The target was a KTSC domain-containing protein from a Dehalococcoidia bacterium, and the sequence used may be just one domain of it.

Target sequence: MAVSWQSVESTNINQIGYDAGTQELSVRFNSGAEYVYKDVPGSVYADFLDSDSKGKFLNENIKSQYEYARV

The starting design was a 94-residue minibinder: QSVLKEDKAEARKVLKIAKKFEAKLKKGKSVDAKDLLEEVTRSNKIMSRNADDQDGLIFLLMIEDDLKRGVILANSDALVVAQTMIRLAKALLN

Co-folded model of the target and the binder:
């Protein structure tokens, strides 16, 4: 199942992507750095998409809650 | 929302050193990985208490973890890191 990427208006975050089959949330930064967060529920991804600040949401709700790997 | 005097002093130090990194990287030279980690760590401690720019902060927090794990950044990536530290420090000192 392919990751569905969406562009973000941010000085540092370029794109976010989600694979509902694997529950993997991907974040690409403008630098080219990319991280995959594991076991992220679809409801969390939906809230992330609806957030006013992607950076704040990522910091407060995702980075500390889900294991991740650099890609 | 007041910034501690000590945090401003540390932010001036981060700004000075990050500008040296930027100048070196713009000349095509590398920055020592241990030096970069030290300054990213210093910056993140200050900015976790103070930064309004959460997109810059989360980026540098992810970079700190990478550097601690021994990831080696290409010079172009290290340049972005230095520029992000400069941007956050300038905003805090404004």
């Amino acid at each position: 199942m392919a990751v569905s990427w969406q562009s973000v208006e941010s000085t540092n975050i370029n794109q976010i992507g989600y694979d509902a089959g694997t529950q993997e949330l991907s974040v690409r930064f403008n630098s080219g750095a990319e991280y995959v967060y594991k076991d992220v529920p679809g409801s969390v991804y939906a809230d992330f998409l609806d957030s006013d600040s992607k950076g704040k949401f990522l910091n407060e709700n995702i980075k500390s809650q889900y294991e991740y790997a650099r890609v | 929302q007041s910034v501690l005097k000590e945090d401003k002093a540390e932010a001036r130090k981060v700004l000075k050193i990050a500008k040296k990194f930027e100048a070196k990287l713009k000349k095509g030279k590398s920055v020592d990985a241990k030096d970069l980690l030290e300054e990213v760590t210093r910056s993140n401690k200050i900015m976790s208490r103070n930064a309004d720019d959460q997109d810059g902060l989360i980026f540098l927090l992810m970079i700190e973890d990478d550097l601690k794990r021994g990831v080696i950044l290409a010079n172009s990536d290290a340049l972005v890191v230095a520029q992000t530290m400069i941007r956050l420090a300038k905003a805090l000192l404004n």

The site on the target combined polar loops (S10 to I13, and S31), strands bearing the aromatic residues F29, Y35, Y37 and Y68 along with R70, and a helical stretch including G55, L58, N59 and K63. The binder faced it mainly with its third helix, helped by its fourth. All structures and outcomes here were computed, and none has been tested by experiment.

## Candidate 1: M62F

The first change replaced the binder's M62, which lay in the third helix against the target's F29, Y35, Y37, K63 and Y68. Once M62F was in the sequence, predicted affinity was lower, and the starting design remained the running best. The variant could not be placed reliably on the target, so its contacts are unknown. Perhaps a rigid ring could not follow a surface to which flexible methionine adapted.

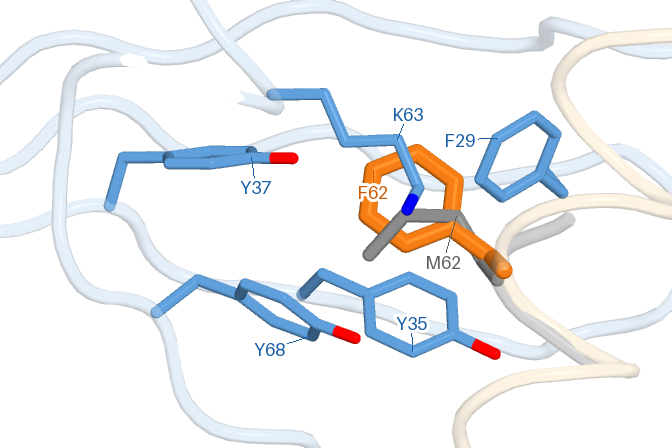
M62F is shown with target F29, Y35, Y37, K63 and Y68, with the old side chain gray, the new one orange and target residues blue. The close-ups each come from a single predicted structure, whose polar contacts are dashed; the discussion ignores those that don't recur across predictions.

## Candidate 2: L73F

The binder's L73, in a loop, only grazed the target's R70. In mutant L73F, predicted binding was about preserved, and the change was not kept. Phenylalanine also just brushed R70, suggesting that this position was too peripheral for a larger hydrophobic side chain to matter.

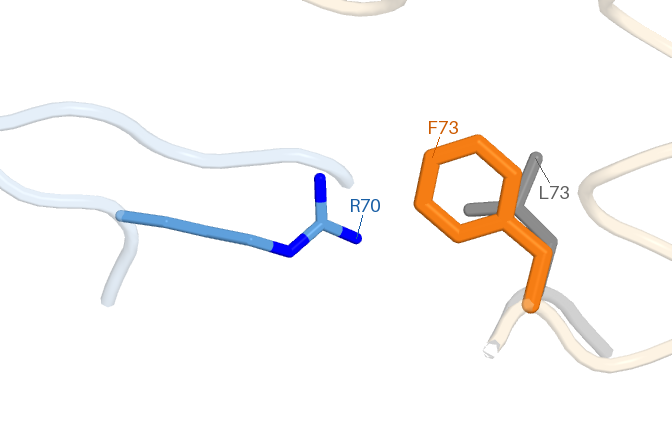
L73F is shown with target R70.

## Candidate 3: G56Y

G56, in the binder's third helix, made only faint contact with the target's N12. Versus the running best, the G56Y variant was predicted to be the weaker binder, and it was dropped. Tyrosine rested against target T11 and made a backbone hydrogen bond to N12. Across the interface, however, binder Q54 lost target G55, and binder I58 and L61 lost target K63. The added bulk may have shifted the helix.

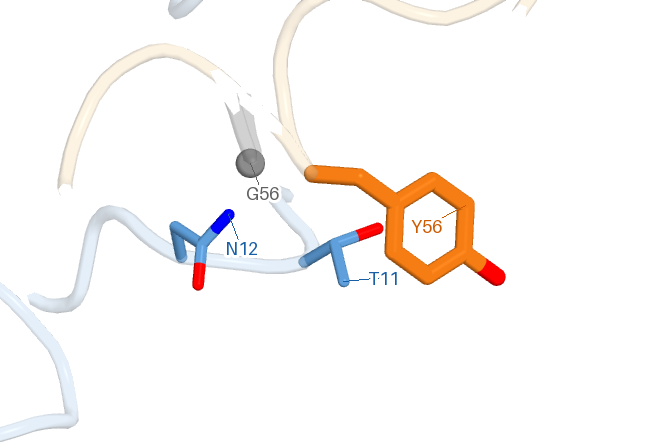
G56Y is shown with target T11 and N12.

## Candidate 4: A51S and Q54G

The binder's A51, in a loop, had no lasting target contact, while Q54, in the third helix, leaned on the target's G55 and K56. The A51S and Q54G variant, set against the running best, was a stronger predicted binder and took its place, with both changes carried forward.

S51 still had no lasting contact, G54 only skimmed G55 and K56, and binder R87 gained contact with target T11. Removing the glutamine may have let the helix settle, but the contacts gave no clear explanation, and neither change was tested alone.

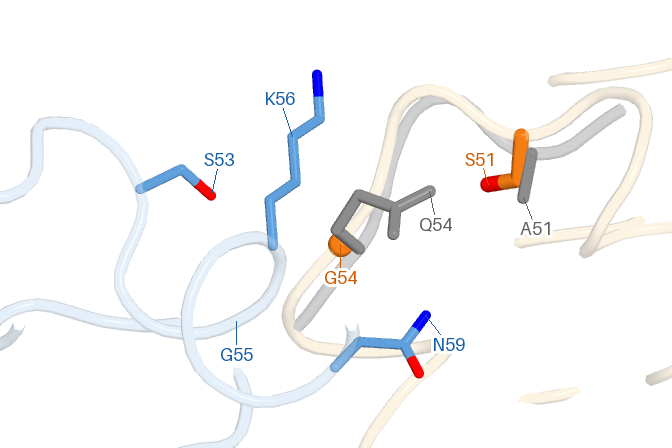
Q54G and A51S are shown with target S53, G55, K56 and N59.

## Candidate 5: I58Y

In the running best, I58 of the third helix nestled among the target's F29, G55, L58, N59 and K63. Modeled next was I58Y, which appeared to leave binding about the same and was not adopted. Tyrosine kept those neighbors and added a hydrogen bond to target Y37. There seemed to be room for a ring, but a new hydrogen bond may only repay the cost of taking its partners out of water.

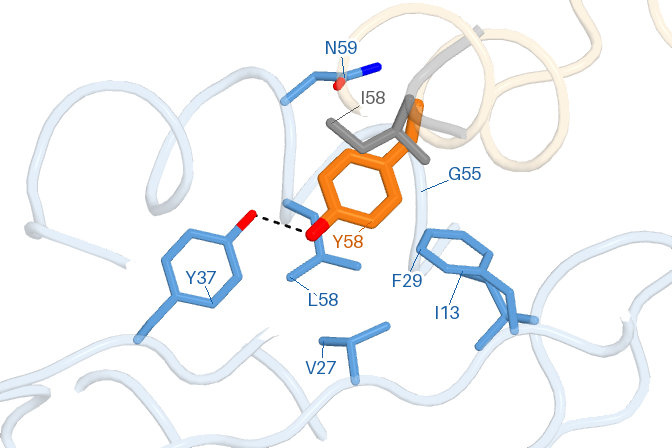
I58Y is shown with target I13, V27, F29, Y37, G55, L58 and N59.

## Candidate 6: L61Q

The binder's L61, also in the third helix, lay against the target's K63. With L61Q in the sequence, predicted affinity was much lower, and leucine stayed. Glutamine left K63 and hydrogen-bonded to target N59 instead. Lysine has a hydrocarbon stem beneath its charge, and covering that stem was probably worth more than an exposed polar bond.

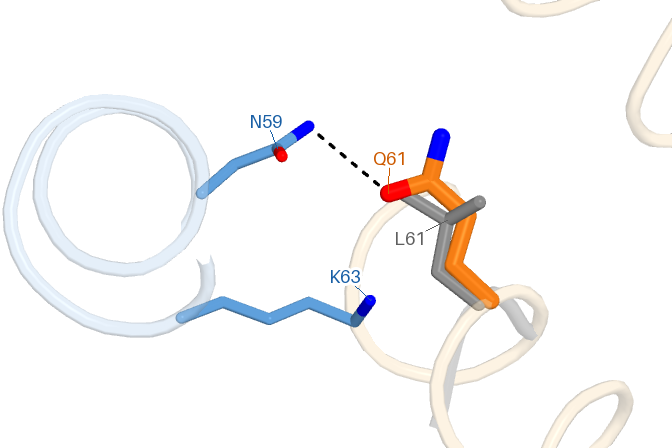
L61Q is shown with target N59 and K63.

## Candidate 7: R87A

From the binder's fourth helix, R87 touched the target's T11 and hydrogen-bonded to N12. Mutant R87A roughly preserved the predicted binding and was not carried forward. Alanine had no persistent target contact. Binder D55 gained hydrogen bonds to target S53 and the backbone of T11 and K54, while binder I58, D65 and V71 lost links to target K63, Y68 and R70, respectively. Either these shifts balanced out or the arginine had contributed little.

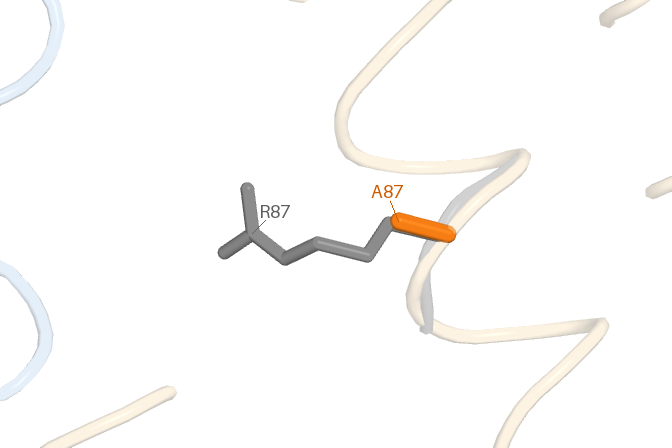
R87A is shown with the old binder laid onto the new pose, and no target residue close enough to be drawn.

## Candidate 8: L61M

This change returned to the binder's L61 and its contact with target K63. Compared with the running best, L61M was expected to be the weaker binder, so it was set aside. Methionine, like glutamine, met target N59 instead of K63. Being hydrophobic was apparently not enough: leucine's branched shape may have suited K63 better than either longer side chain.

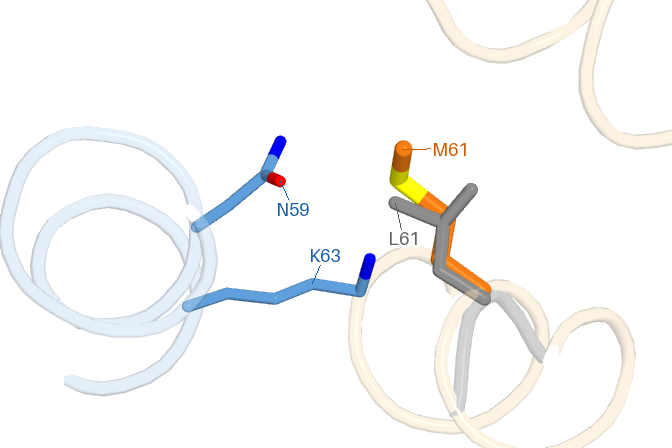
L61M is shown with target N59 and K63.

## Candidate 9: F59H

The binder's F59, in the third helix, sat against the target's N12, F29 and S31. The F59H variant was predicted to bind more strongly and became the running best. Histidine kept contact with N12 and F29 while hydrogen-bonding to N12 and S31. Elsewhere, binder D77 gained a salt bridge to target R70, and binder R69 lost its packing against Y68. A ring with polar nitrogens probably suited this partly aromatic, partly polar patch better than a purely hydrocarbon one.

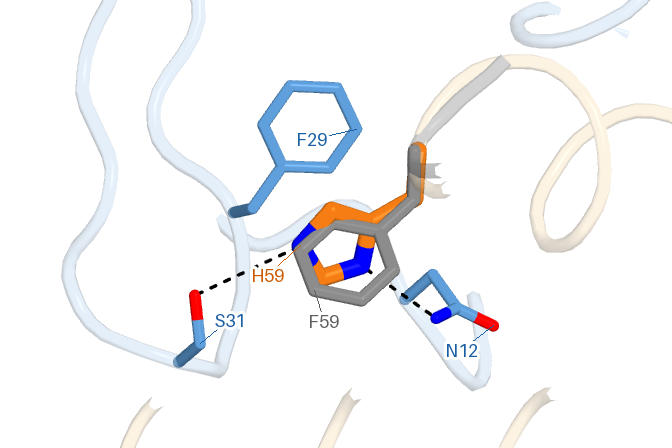
F59H is shown with target N12, F29 and S31.

## Candidate 10: M62F

M62F was modeled again, now in the design carrying H59, where the binder's M62 still met target F29, Y35, Y37, K63 and Y68. It appeared to impair binding severely and was discarded. This time the complex could be placed, and phenylalanine touched the same residues, so the contacts did not explain the drop. As before, a poor fit of the stiff ring was a plausible cause.

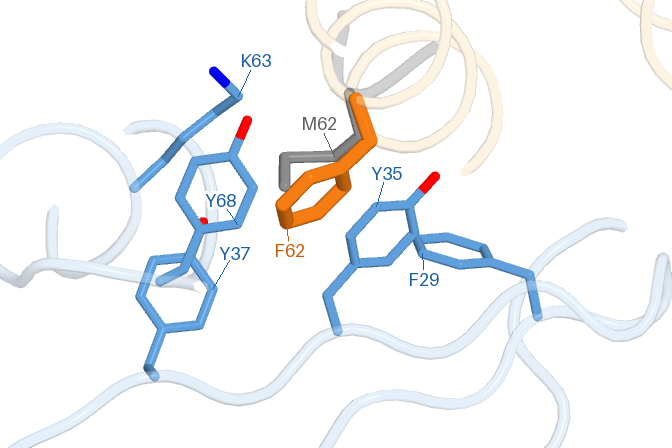
M62F is shown with target F29, Y35, Y37, K63 and Y68.

## Candidate 11: G56L

The binder's G56 still only brushed the target's N12. Once G56L was introduced, predicted affinity fell, and glycine was retained. Leucine made a backbone hydrogen bond to N12, but binder H59 lost its own bond to that residue. Binder I58 traded target K63 for I13, and the contacts of binder D55 rearranged. Like tyrosine earlier, leucine seemed to disturb how the helix sat.

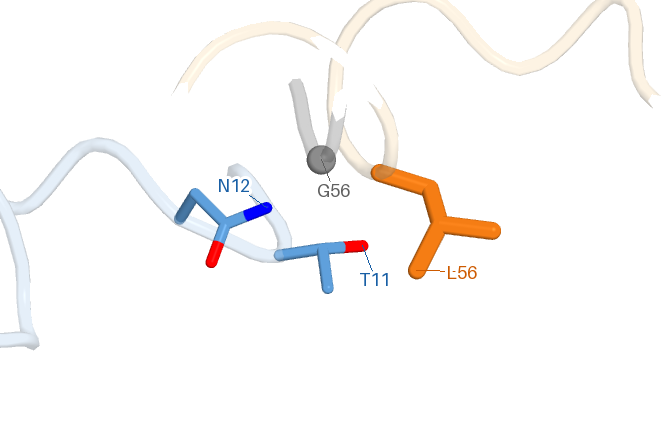
G56L is shown with target T11 and N12.

## Candidate 12: G56Y

Tyrosine was then retried at the binder's G56, beside target N12, this time with S51, G54 and H59 present. In mutant G56Y, predicted binding was greatly diminished, and the running best stood. Y56 again met target T11 and made a backbone hydrogen bond to N12. Binder D55 gained bonds to that loop but left target I13, while the H59 bond to N12 and the I58 contact with K63 disappeared. Together, the substitutions at 56 suggested that a bulky side chain bought local contacts at the expense of the overall fit.

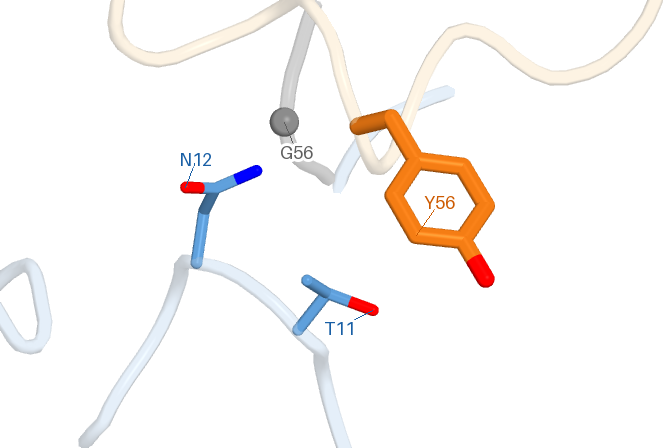
G56Y is shown with target T11 and N12.

## Candidate 13: R69W

The binder's R69, late in the third helix, hydrogen-bonded to the target's Y68. Versus the running best, R69W was predicted to be a far weaker binder and was not kept. No trustworthy arrangement of the complex emerged, leaving the cause uncertain. Tryptophan may have been too bulky and rigid to stand in for arginine's flexible polar reach.

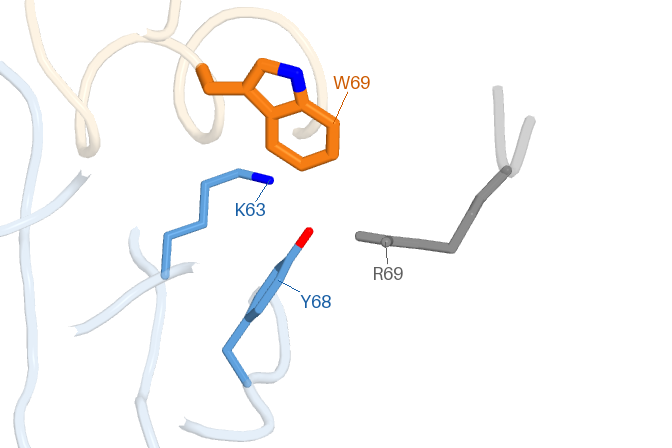
R69W is shown with target K63 and Y68, with the variant laid onto the earlier design's pose.

## Candidate 14: D66E

In the third helix, the binder's D66 lay against and hydrogen-bonded to target Y35, and formed a salt bridge with R70. The D66E variant, set against the running best, was a much weaker predicted binder, so aspartate stayed. Glutamate kept these interactions and also pressed against R70, while binder V71 lost touch with R70. The contacts hardly accounted for so large a drop, though the extra methylene may have crowded a spot that aspartate already reached.

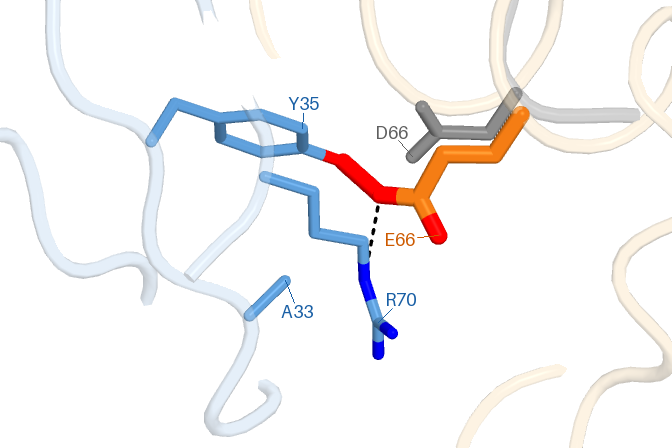
D66E is shown with target A33, Y35 and R70.

## Candidate 15: D65S

The neighboring binder residue, D65, formed a salt bridge with target K63 and a hydrogen bond to Y68. When modeled, D65S appeared to weaken binding, and it was left behind. Serine made neither interaction and only grazed Y68. Binder H59 and D66 gained packing against target S31 and R70, respectively, but binder D77 lost its salt bridge to R70. A short, neutral side chain probably lacked both the reach and the charge needed here.

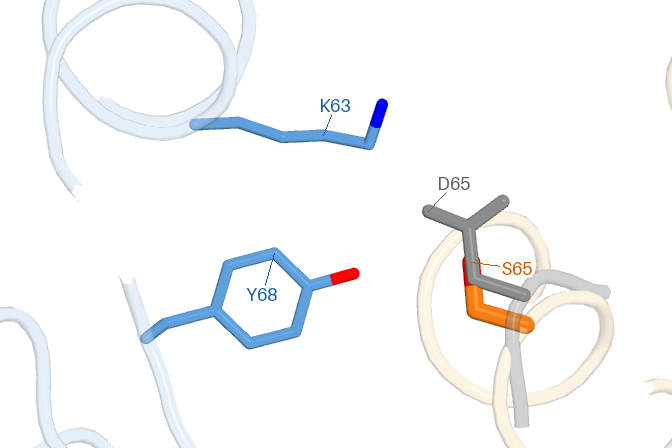
D65S is shown with target K63 and Y68.

## Candidate 16: D77E

The binder's D77, in the fourth helix, formed a salt bridge with the target's R70. With D77E in place, predicted affinity was much higher, and this candidate became the running best. Glutamate kept the bridge and added contact with target S31, although binder M62 lost contact with F29. The longer side chain probably spanned the gap to R70 more comfortably. The same swap had been costly at position 66, so the preferred length seemed to depend on the distance to be covered.

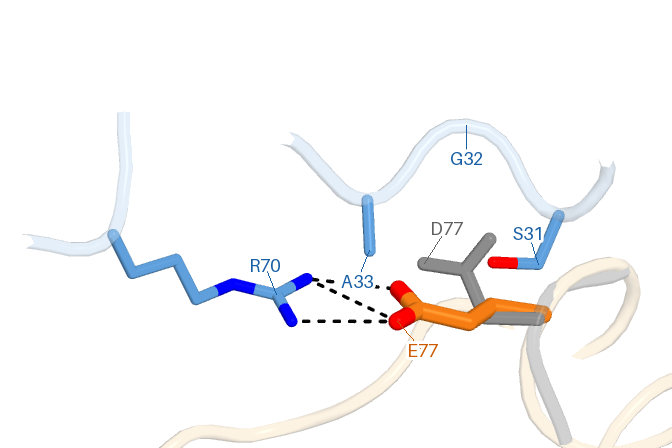
D77E is shown with target S31, G32, A33 and R70.

## Candidate 17: H59V and R87S

The binder's H59 hydrogen-bonded to target N12 and S31 and lay against N12 and F29, while R87 touched T11 and bonded to N12. In the mutant carrying H59V and R87S, predicted binding was sharply diminished, and neither change was kept.

Valine still touched N12 and F29 but made no hydrogen bonds, and S87 had no stable contact. Binder T84 also lost its bond to target N12, R69 its bond to Y68, and D55 its contact with I13. The earlier tolerance of R87A hinted that losing histidine mattered more, but this pair did not separate the effects.

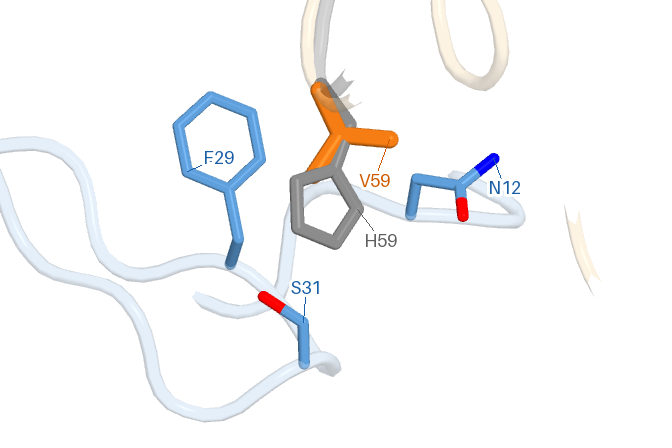
H59V is shown with target N12, F29 and S31.

## The resulting design

The best design overall was candidate 16, carrying A51S, Q54G, F59H and D77E. It was predicted to bind far better than the starting design, with a confidently modeled interface.

Final sequence: QSVLKEDKAEARKVLKIAKKFEAKLKKGKSVDAKDLLEEVTRSNKIMSRNSDDGDGLIHLLMIEDDLKRGVILANSEALVVAQTMIRLAKALLN

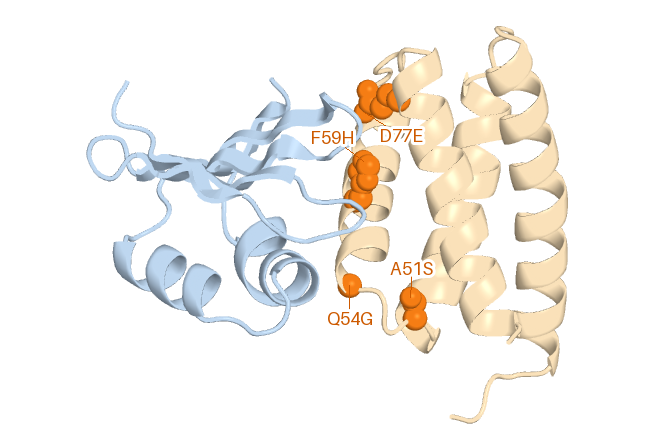
The whole final complex is shown with the target pale blue, the binder pale orange and the side chains that differ from the start as orange spheres.

## What this target wants from a binder

The predictions favored a third helix with a hydrophobic middle: isoleucine at binder position 58 (tyrosine did about as well), leucine at 61, and flexible methionine at 62 against the target's tyrosines and K63. Beside these, histidine at 59 offered a ring to target F29 and hydrogen bonds to N12 and S31.

They also favored acids facing the target's positive charges, each of suitable length: aspartate at 65 for K63, aspartate at 66 for Y35 and R70, and glutamate at 77 for R70. Arginine at 69 engaged target Y68. Binder D55, V71, V80 and T84 made contacts too but were never varied, and positions 73 and 87 each tolerated a lone substitution. S51 and G54 were supported only as a pair.

The changes to avoid, by these predictions, were bulk in place of G56, large rings at 62 or 69, glutamine or methionine at 61, serine at 65, a longer acid at 66, and giving up H59 and R87 together. Throughout, an added contact was a poor guide unless the rest of the interface kept its fit.